# Nanobody mutations against a DsbD N-terminal domain protein

Our target is a thiol:disulfide interchange protein DsbD N-terminal domain-containing protein from Acidobacteriota.

Target sequence: MCWRAGVRVSSFARHWLAALACGAGLLAQTAGVVTVAPPPKLTARRGAEAEAKVRVQLRDGYHVNSNTPSEDYLIPLRLTWSGGPLEVAGIVYPKPVLEKYSFSPQPISVFTGDFDIVTRFRTPANAPGGPAILAGKLRYQACNHNSCLPPKTVEFRLSVSVQ

Starting nanobody, numbered sequentially rather than by an antibody scheme: EVQLVESGGGVVQPGGSLRLSCAASGFSLSGSSLYWYRQAAGIERELIARIALTGRITYVDSVKGRFTISRDNSENTMYLQMNSLRAEDTGLYYCAAVEHNLITGAAKLYWGQGTLVTVSS

This is the structural model for those sequences.
């Protein structure tokens, strides 16, 4: 109401300048080495299976441990889902590669570049119809050529239309 | 100063035994993954024995049943007991350790300088 109080509202410009200053602080908290592209909305038919692809993007110069690391101290890549009404029937990771890095005496099993993780969902025949949201969590450990970073989790959402 | 120092190498007859030691200073072996490698002349260095961070022990097939890797945390030392030695076991033996920081996920690899084992008549 008050901001519409006529043409003399110069405080609107001051609020934008303050927001820009706060935005500078926000830029100091930019994304980590791993980004998950928002997955497209999934149409899920009751009594059937459907697939969702999760696109994972790595910053140049980094890799992540695969879902099957060869050393027990390496944190595996792990995608998990929660929320209903879809059930996870399976998760398919890409084929990893073995690469040698200075922090390990053995080659390690990794994913590099951008890749997809595919989840097969099963929708129960008695699931309620309509919109739903599933929560996805991707736990990862990214490393460069010389060292590994602490493990982190990316949280994201999958919109579902149950039909 | 961080060091791994091997000892116990020498000349031995076929069928004989040797015990290698690898003493660590500047970090703890109890929080590390532990390895023995060997390198014969003209060949790439090969892993022969491992103690994983969980304590799981693994050997390459060529040494299974003849070699035993172990660790003594109170002495901050790991060992390789080598029995029934063969001519093909001749080479330079290295210990290695990966020190882990389980809070940060950081890992640091250390190598020893190597100790020579010669199996000859």
């Amino acid at each position: 109401m008050c901001w519409r109080a006529g043409v003399r509202v110069s405080s609107f410009a001051r609020h934008w300048l303050a927001a820009l200053a706060c935005g500078a602080g926000l830029l100091a908290q930019t994304a980590g080495v791993v980004t998950v592209a928002p997955p497209p909305k999934l149409t899920a038919r009751r009594g059937a299976e459907a697939e969702a692809k999760v696109r994972v993007q790595l910053r140049d110069g980094y890799h992540v441990n695969s879902n099957t690391p060869s050393e027990d101290y390496l944190i595996p890549l792990r995608l998990t889902w929660s929320g209903g009404p879809l059930e996870v029937a399976g998760i398919v990771y890409p084929k990893p590669v073995l690469e040698k890095y200075s922090f390990s005496p053995q080659p390690i099993s990794v994913f590099t570049g951008d890749f997809d993780i595919v989840t097969r969902f099963r929708t129960p025949a008695n699931a309620p119809g309509g919109p739903a949201i599933l929560a996805g969590k991707l736990r990862y450990q990214a490393c460069n050529h010389n060292s590994c970073l602490p493990p982190k989790t990316v949280e994201f959402r999958l919109s579902v239309s149950v039909q | 100063e961080v060091q791994l120092v091997e000892s116990g190498g020498g000349v031995v007859q076929p069928g004989g035994s040797l015990r290698l030691s690898c003493a660590a200073s500047g970090f703890s072996l109890s929080g590390s993954s532990l390895y023995w490698y060997r390198q014969a002349a003209g060949i790439e260095r090969e892993l022969i024995a491992r103690i994983a961070l969980t304590g799981r022990i693994t050997y390459v097939d060529s040494v299974k049943g003849r070699f035993t890797i172990s660790r003594d945390n109170s002495e901050n030392t790991m060992y390789l007991q080598m029995n029934s030695l063969r001519a093909e076991d001749t080479g330079l033996y290295y210990c290695a350790a990966v020190e882990h920081n389980l809070i940060t996920g950081a890992a640091k690899l250390y190598w020893g300088q190597g100790t020579l084992v010669t199996v000859s008549s």

Every structure and every shift in binding described here comes from computation, and none has been checked by experiment.

## Round 1: T54K

We begin in the nanobody's CDR2 with T54K, which outperforms the starting design by a wide margin in silico. The start cannot be placed reliably on the target, so we have no earlier contacts to compare. Now Lys54 rests against target Asp72 and shares a backbone hydrogen bond with it. A long, positive side chain plausibly suits this acidic spot. This variant becomes the parent, the best design so far, on which we make the next mutation.

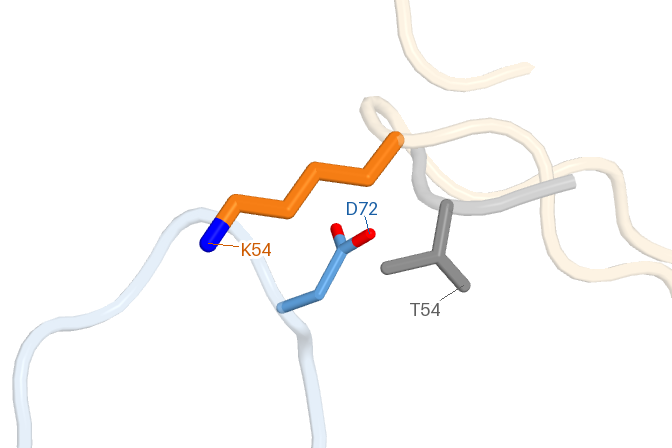
T54K beside target Asp72, with the old side chain in gray, the new one in orange and the target in blue. Here and below, any dashes link polar atoms that lie close in one sampled model; the discussion ignores those that don't recur across predictions.

## Round 2: A107L

Next comes A107L in CDR3, and it is expected to hurt. Binder Ala107 touches target Phe103, while leucine also reaches Tyr73 and Cys148. The neighbours change too: binder Ser33 and Val98 gain contact with target Tyr73, and binder His100 loses it. Perhaps leucine and histidine compete for room at that ring. More contacts need not make a better design, and we keep alanine.

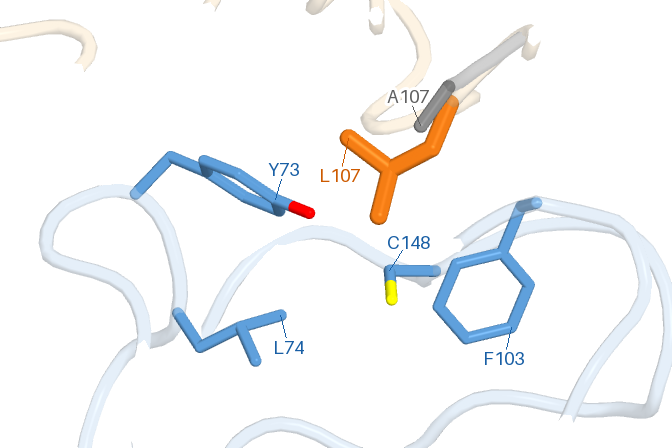
A107L with target Tyr73, Leu74, Phe103 and Cys148.

## Round 3: K54R

With K54R, predicted binding stays about the same. Arginine lies against target Asp72 and keeps the backbone hydrogen bond, just as lysine does. Either long, basic side chain seems to serve, and the parent keeps Lys54.

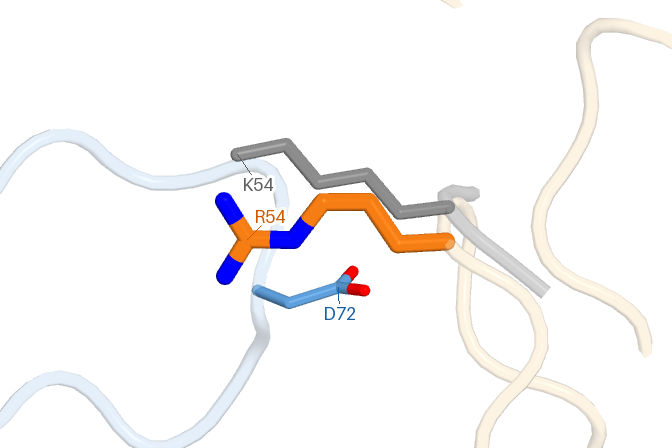
K54R beside target Asp72.

## Round 4: I103L

I103L, in CDR3, performs on a par with the parent in silico. Both side chains only graze target Pro150, so moving a methyl group probably has little to act on. Ile103 stays.

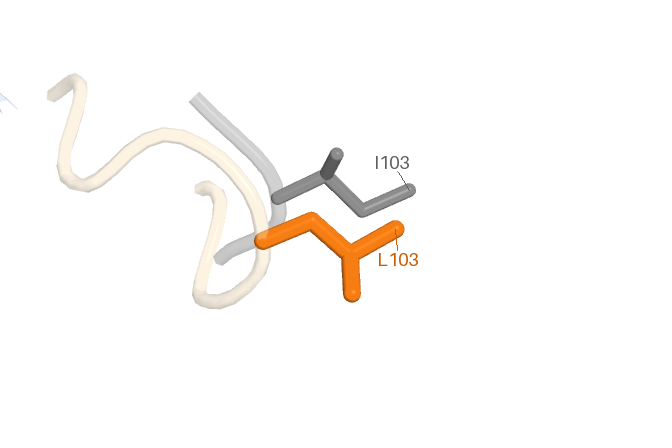
I103L, with no target residue near enough to be drawn.

## Round 5: G105V

G105V is expected neither to help nor to hurt. Binder Gly105 brushes target Cys148 and Leu149, whereas valine settles against Pro150. There seems to be room for a side chain here, but filling it brings no evident reward, so we retain glycine.

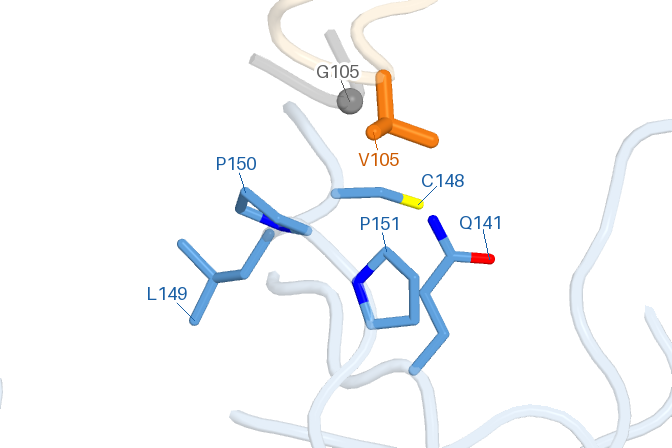
G105V with target Gln141, Cys148, Leu149, Pro150 and Pro151.

## Round 6: Y35I

Turning to CDR1, Y35I makes the nanobody far less likely to bind, by the model. In the parent, Tyr35 hydrogen-bonds to target Glu71 and lies against both Glu71 and Pro105. With isoleucine, no dependable binding arrangement emerges. Isoleucine is shorter and has neither ring nor hydroxyl, which may explain the loss. We stay with tyrosine.

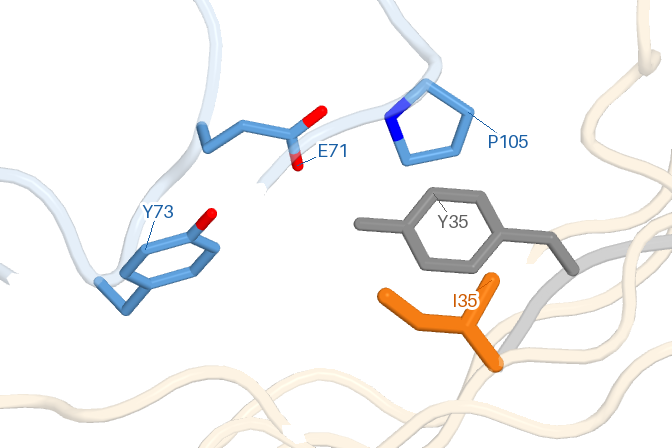
Y35I with target Glu71, Tyr73 and Pro105.

## Round 7: L109H

Back in CDR3, L109H underperforms badly in silico. Binder Leu109 sits against target Phe103 and Pro105, a nonpolar surface well suited to leucine. The histidine variant has no trustworthy placement, so we can only infer that a polar ring fits this patch poorly. The parent stands.

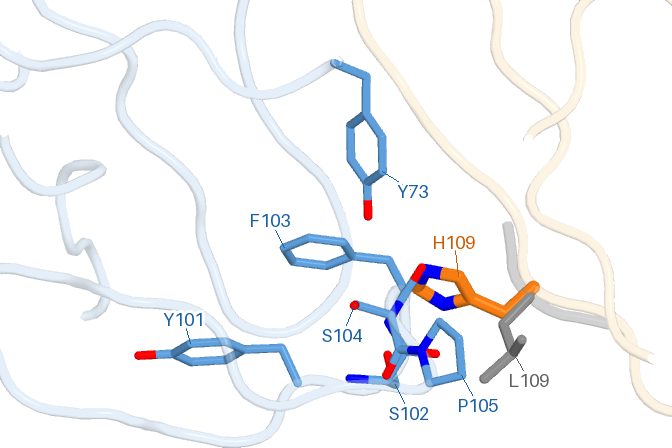
L109H laid onto the parent's pose, with target Tyr73, Tyr101, Ser102, Phe103, Ser104 and Pro105.

## Round 8: L109Q

L109Q is expected to hurt severely as well, and the complex again becomes uncertain. Glutamine is flexible and near leucine in size, but it would bring an amide to target Phe103 and Pro105. That suggests the hydrocarbon character of Leu109 matters, and we keep it.

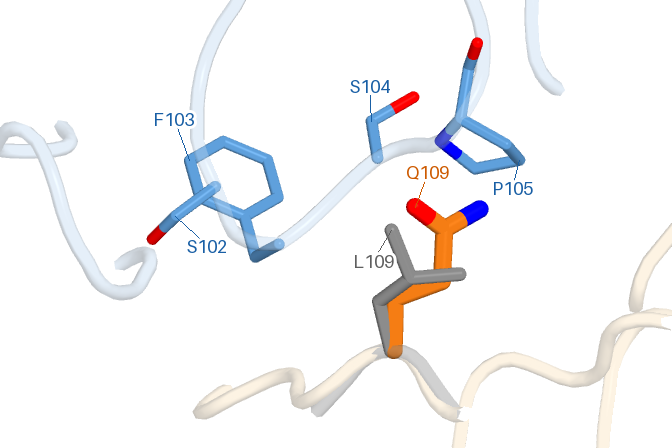
L109Q laid onto the parent's pose, with target Ser102, Phe103, Ser104 and Pro105.

## Round 9: I103V/G105A

The pair I103V/G105A is about as likely to bind as the parent, by the model. Binder Val103 loses isoleucine's faint touch on target Pro150 and has no lasting contact. Binder Ala105 skims target Gln141, Pro150 and Pro151, in addition to the Cys148 and Leu149 that glycine brushes. This agrees with the single mutations: both positions appear to tolerate modest changes. Neither mutation is carried forward.

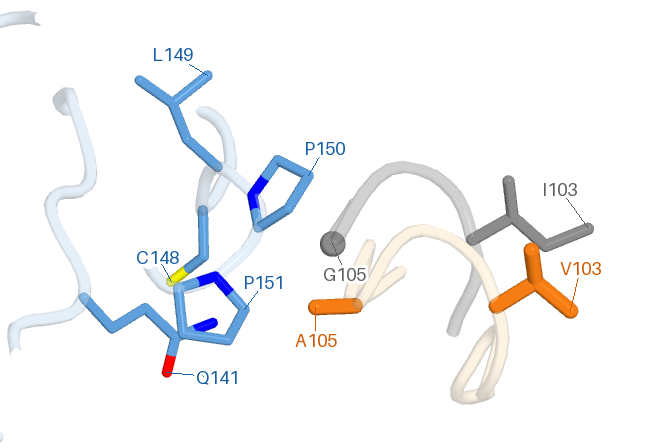
I103V/G105A with target Gln141, Cys148, Leu149, Pro150 and Pro151.

## Round 10: L109F

In silico, L109F greatly underperforms the parent. Leucine's fit against target Phe103 and Pro105 gives way to a complex that cannot be modelled with confidence. Phenylalanine is hydrophobic, so polarity alone cannot account for all three substitutions. The site probably needs leucine's size and branched shape too, and Leu109 remains.

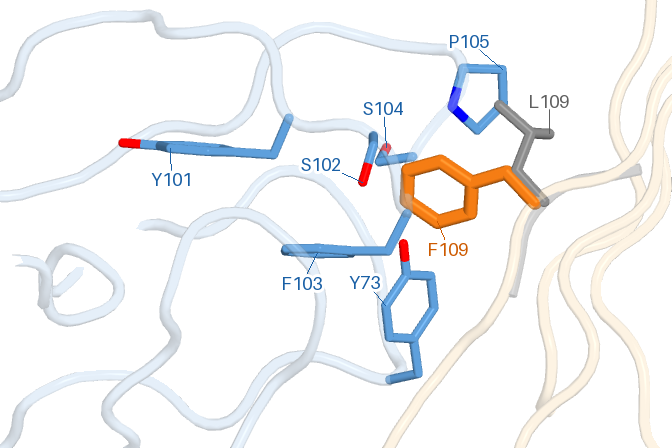
L109F laid onto the parent's pose, with target Tyr73, Tyr101, Ser102, Phe103, Ser104 and Pro105.

## Round 11: Y35K

By the model, Y35K is much less likely to bind. You might expect lysine to pair with target Glu71, yet no reliable complex results. Taken with Y35I, this suggests that neither a positive charge nor an aliphatic group replaces tyrosine, which offers a hydrogen bond to Glu71 and a flat face for target Pro105. Tyr35 stays.

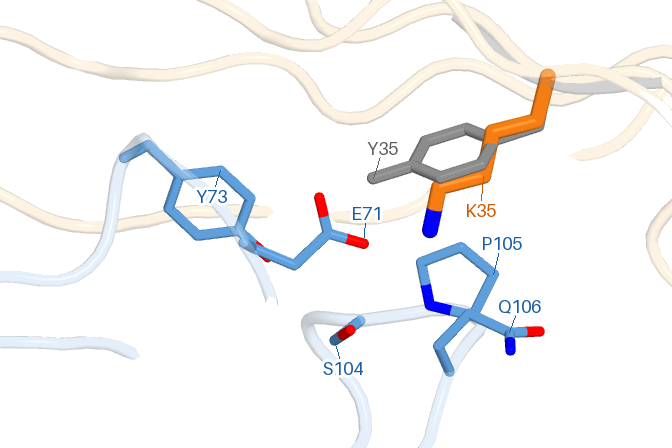
Y35K laid onto the parent's pose, with target Glu71, Tyr73, Ser104, Pro105 and Gln106.

## Round 12: L53Y

L53Y, in CDR2, is expected to help. Both residues make a backbone hydrogen bond with target Asp72 and lean on target Tyr73, so the contact partners do not explain the gain. One possibility is that an aromatic ring meets Tyr73 more broadly than leucine can. The parent now carries L53Y/T54K.

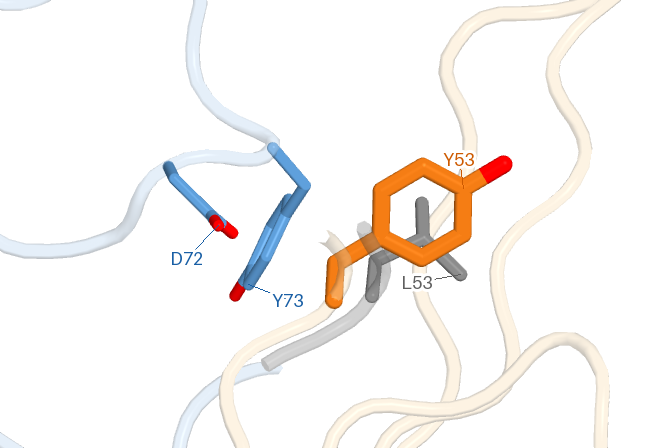
L53Y with target Asp72 and Tyr73.

## Round 13: A107L

We revisit A107L on this new parent, and it again underperforms in silico. Leucine adds target Tyr73 to alanine's contact with Phe103. Binder Ser33 also meets Tyr73, and binder Gly105 gains a hydrogen bond, backbone to backbone, with target Cys148. These gains do not explain the decline, although binder His100 is still present as a possible competitor. The parent keeps Ala107.

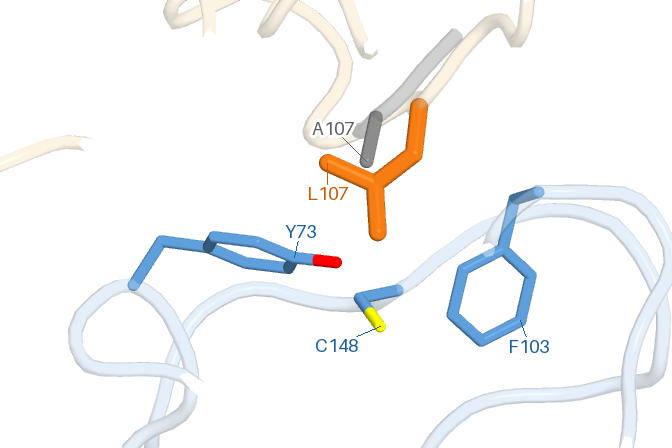
A107L with target Tyr73, Phe103 and Cys148.

## Round 14: H100V

H100V, in CDR3, makes the nanobody more likely to bind, by the model. Valine keeps histidine's contact with target Tyr73, and binder Ser33 now joins it there. A compact, nonpolar side chain may let the loops close more snugly around the ring. We carry Val100 forward.

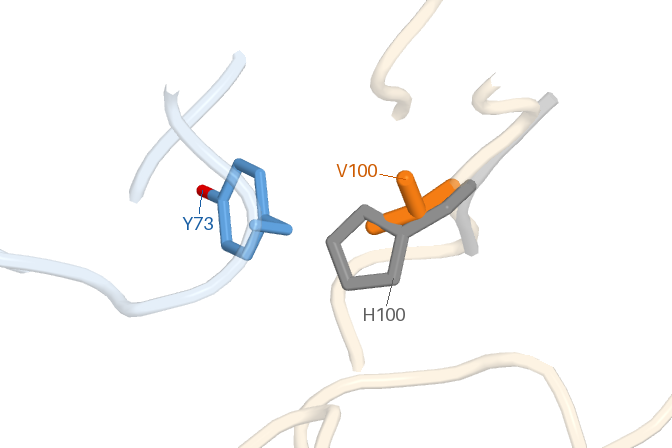
H100V beside target Tyr73.

## Round 15: A106D/A107L

Together, A106D/A107L outperforms the parent in silico, and we keep both mutations. Binder Ala106 only grazes target Cys148, and aspartate is similarly light on Ser147 and Cys148. Leu107 extends alanine's contact with target Phe103 to Tyr73 and Cys148, while the binder's framework Tyr37 gains contact with target Gln106.

Why does a design with Leu107 do well now? Val100 may leave room that histidine did not, or Asp106 may favor a different loop shape. Neither mutation is tested alone on this parent, so the credit belongs to the pair.

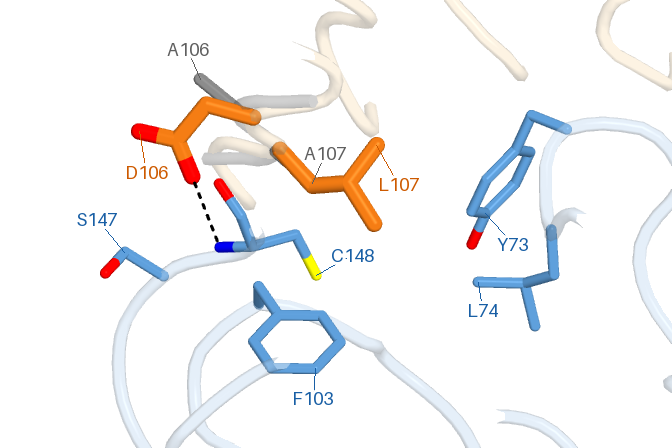
A106D/A107L with target Tyr73, Leu74, Phe103, Ser147 and Cys148.

## L53Y/T54K/H100V/A106D/A107L

This last variant is the best of the series, and by the model it is far more likely to bind than the start.

Final nanobody: EVQLVESGGGVVQPGGSLRLSCAASGFSLSGSSLYWYRQAAGIERELIARIAYKGRITYVDSVKGRFTISRDNSENTMYLQMNSLRAEDTGLYYCAAVEVNLITGDLKLYWGQGTLVTVSS

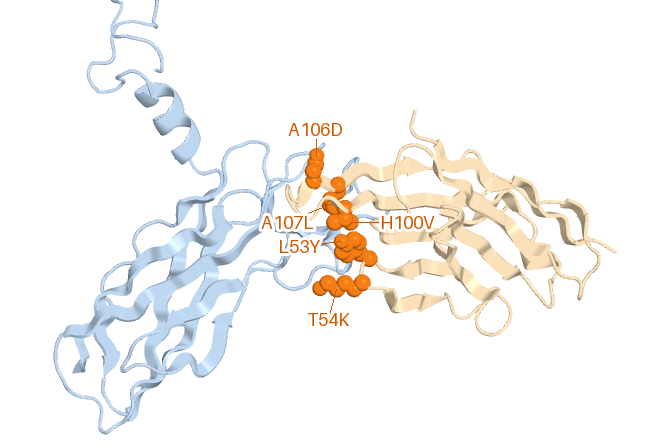
The whole final complex, with the target in pale blue, the binder in pale orange and the side chains changed by L53Y/T54K/H100V/A106D/A107L as orange spheres.

So what does this target want? Its confidently modelled interface lies mostly on loops. At the acidic target pair Glu71 and Asp72, the predictions favor hydrogen bonds and positive charge. Binder Arg50 forms a salt bridge with Glu71, and binder Tyr35 hydrogen-bonds to Glu71 and the nearby Tyr73. Binder Tyr53 and Lys54 make backbone hydrogen bonds with Asp72, and arginine does about as well at 54.

Around target Tyr73, they favor tyrosine at binder position 53 and a compact valine at 100, alongside Ser33 and Val98. Binder Leu107 spans target Tyr73, Phe103 and Cys148, but is favored only in the design that also has Val100 and Asp106. Target Phe103 and Pro105 call for leucine at binder position 109. Framework Tyr37 and Trp111 also cover Pro105, and Tyr37 hydrogen-bonds to target Gln106.

The predictions argue against trading binder Tyr35 for an aliphatic or basic residue, making position 109 polar or aromatic, returning to threonine at 54, or adding Leu107 alone while His100 remains. Modest changes at binder positions 103 and 105 offer little, even though Gly105 ends up with a backbone hydrogen bond to target Gln141.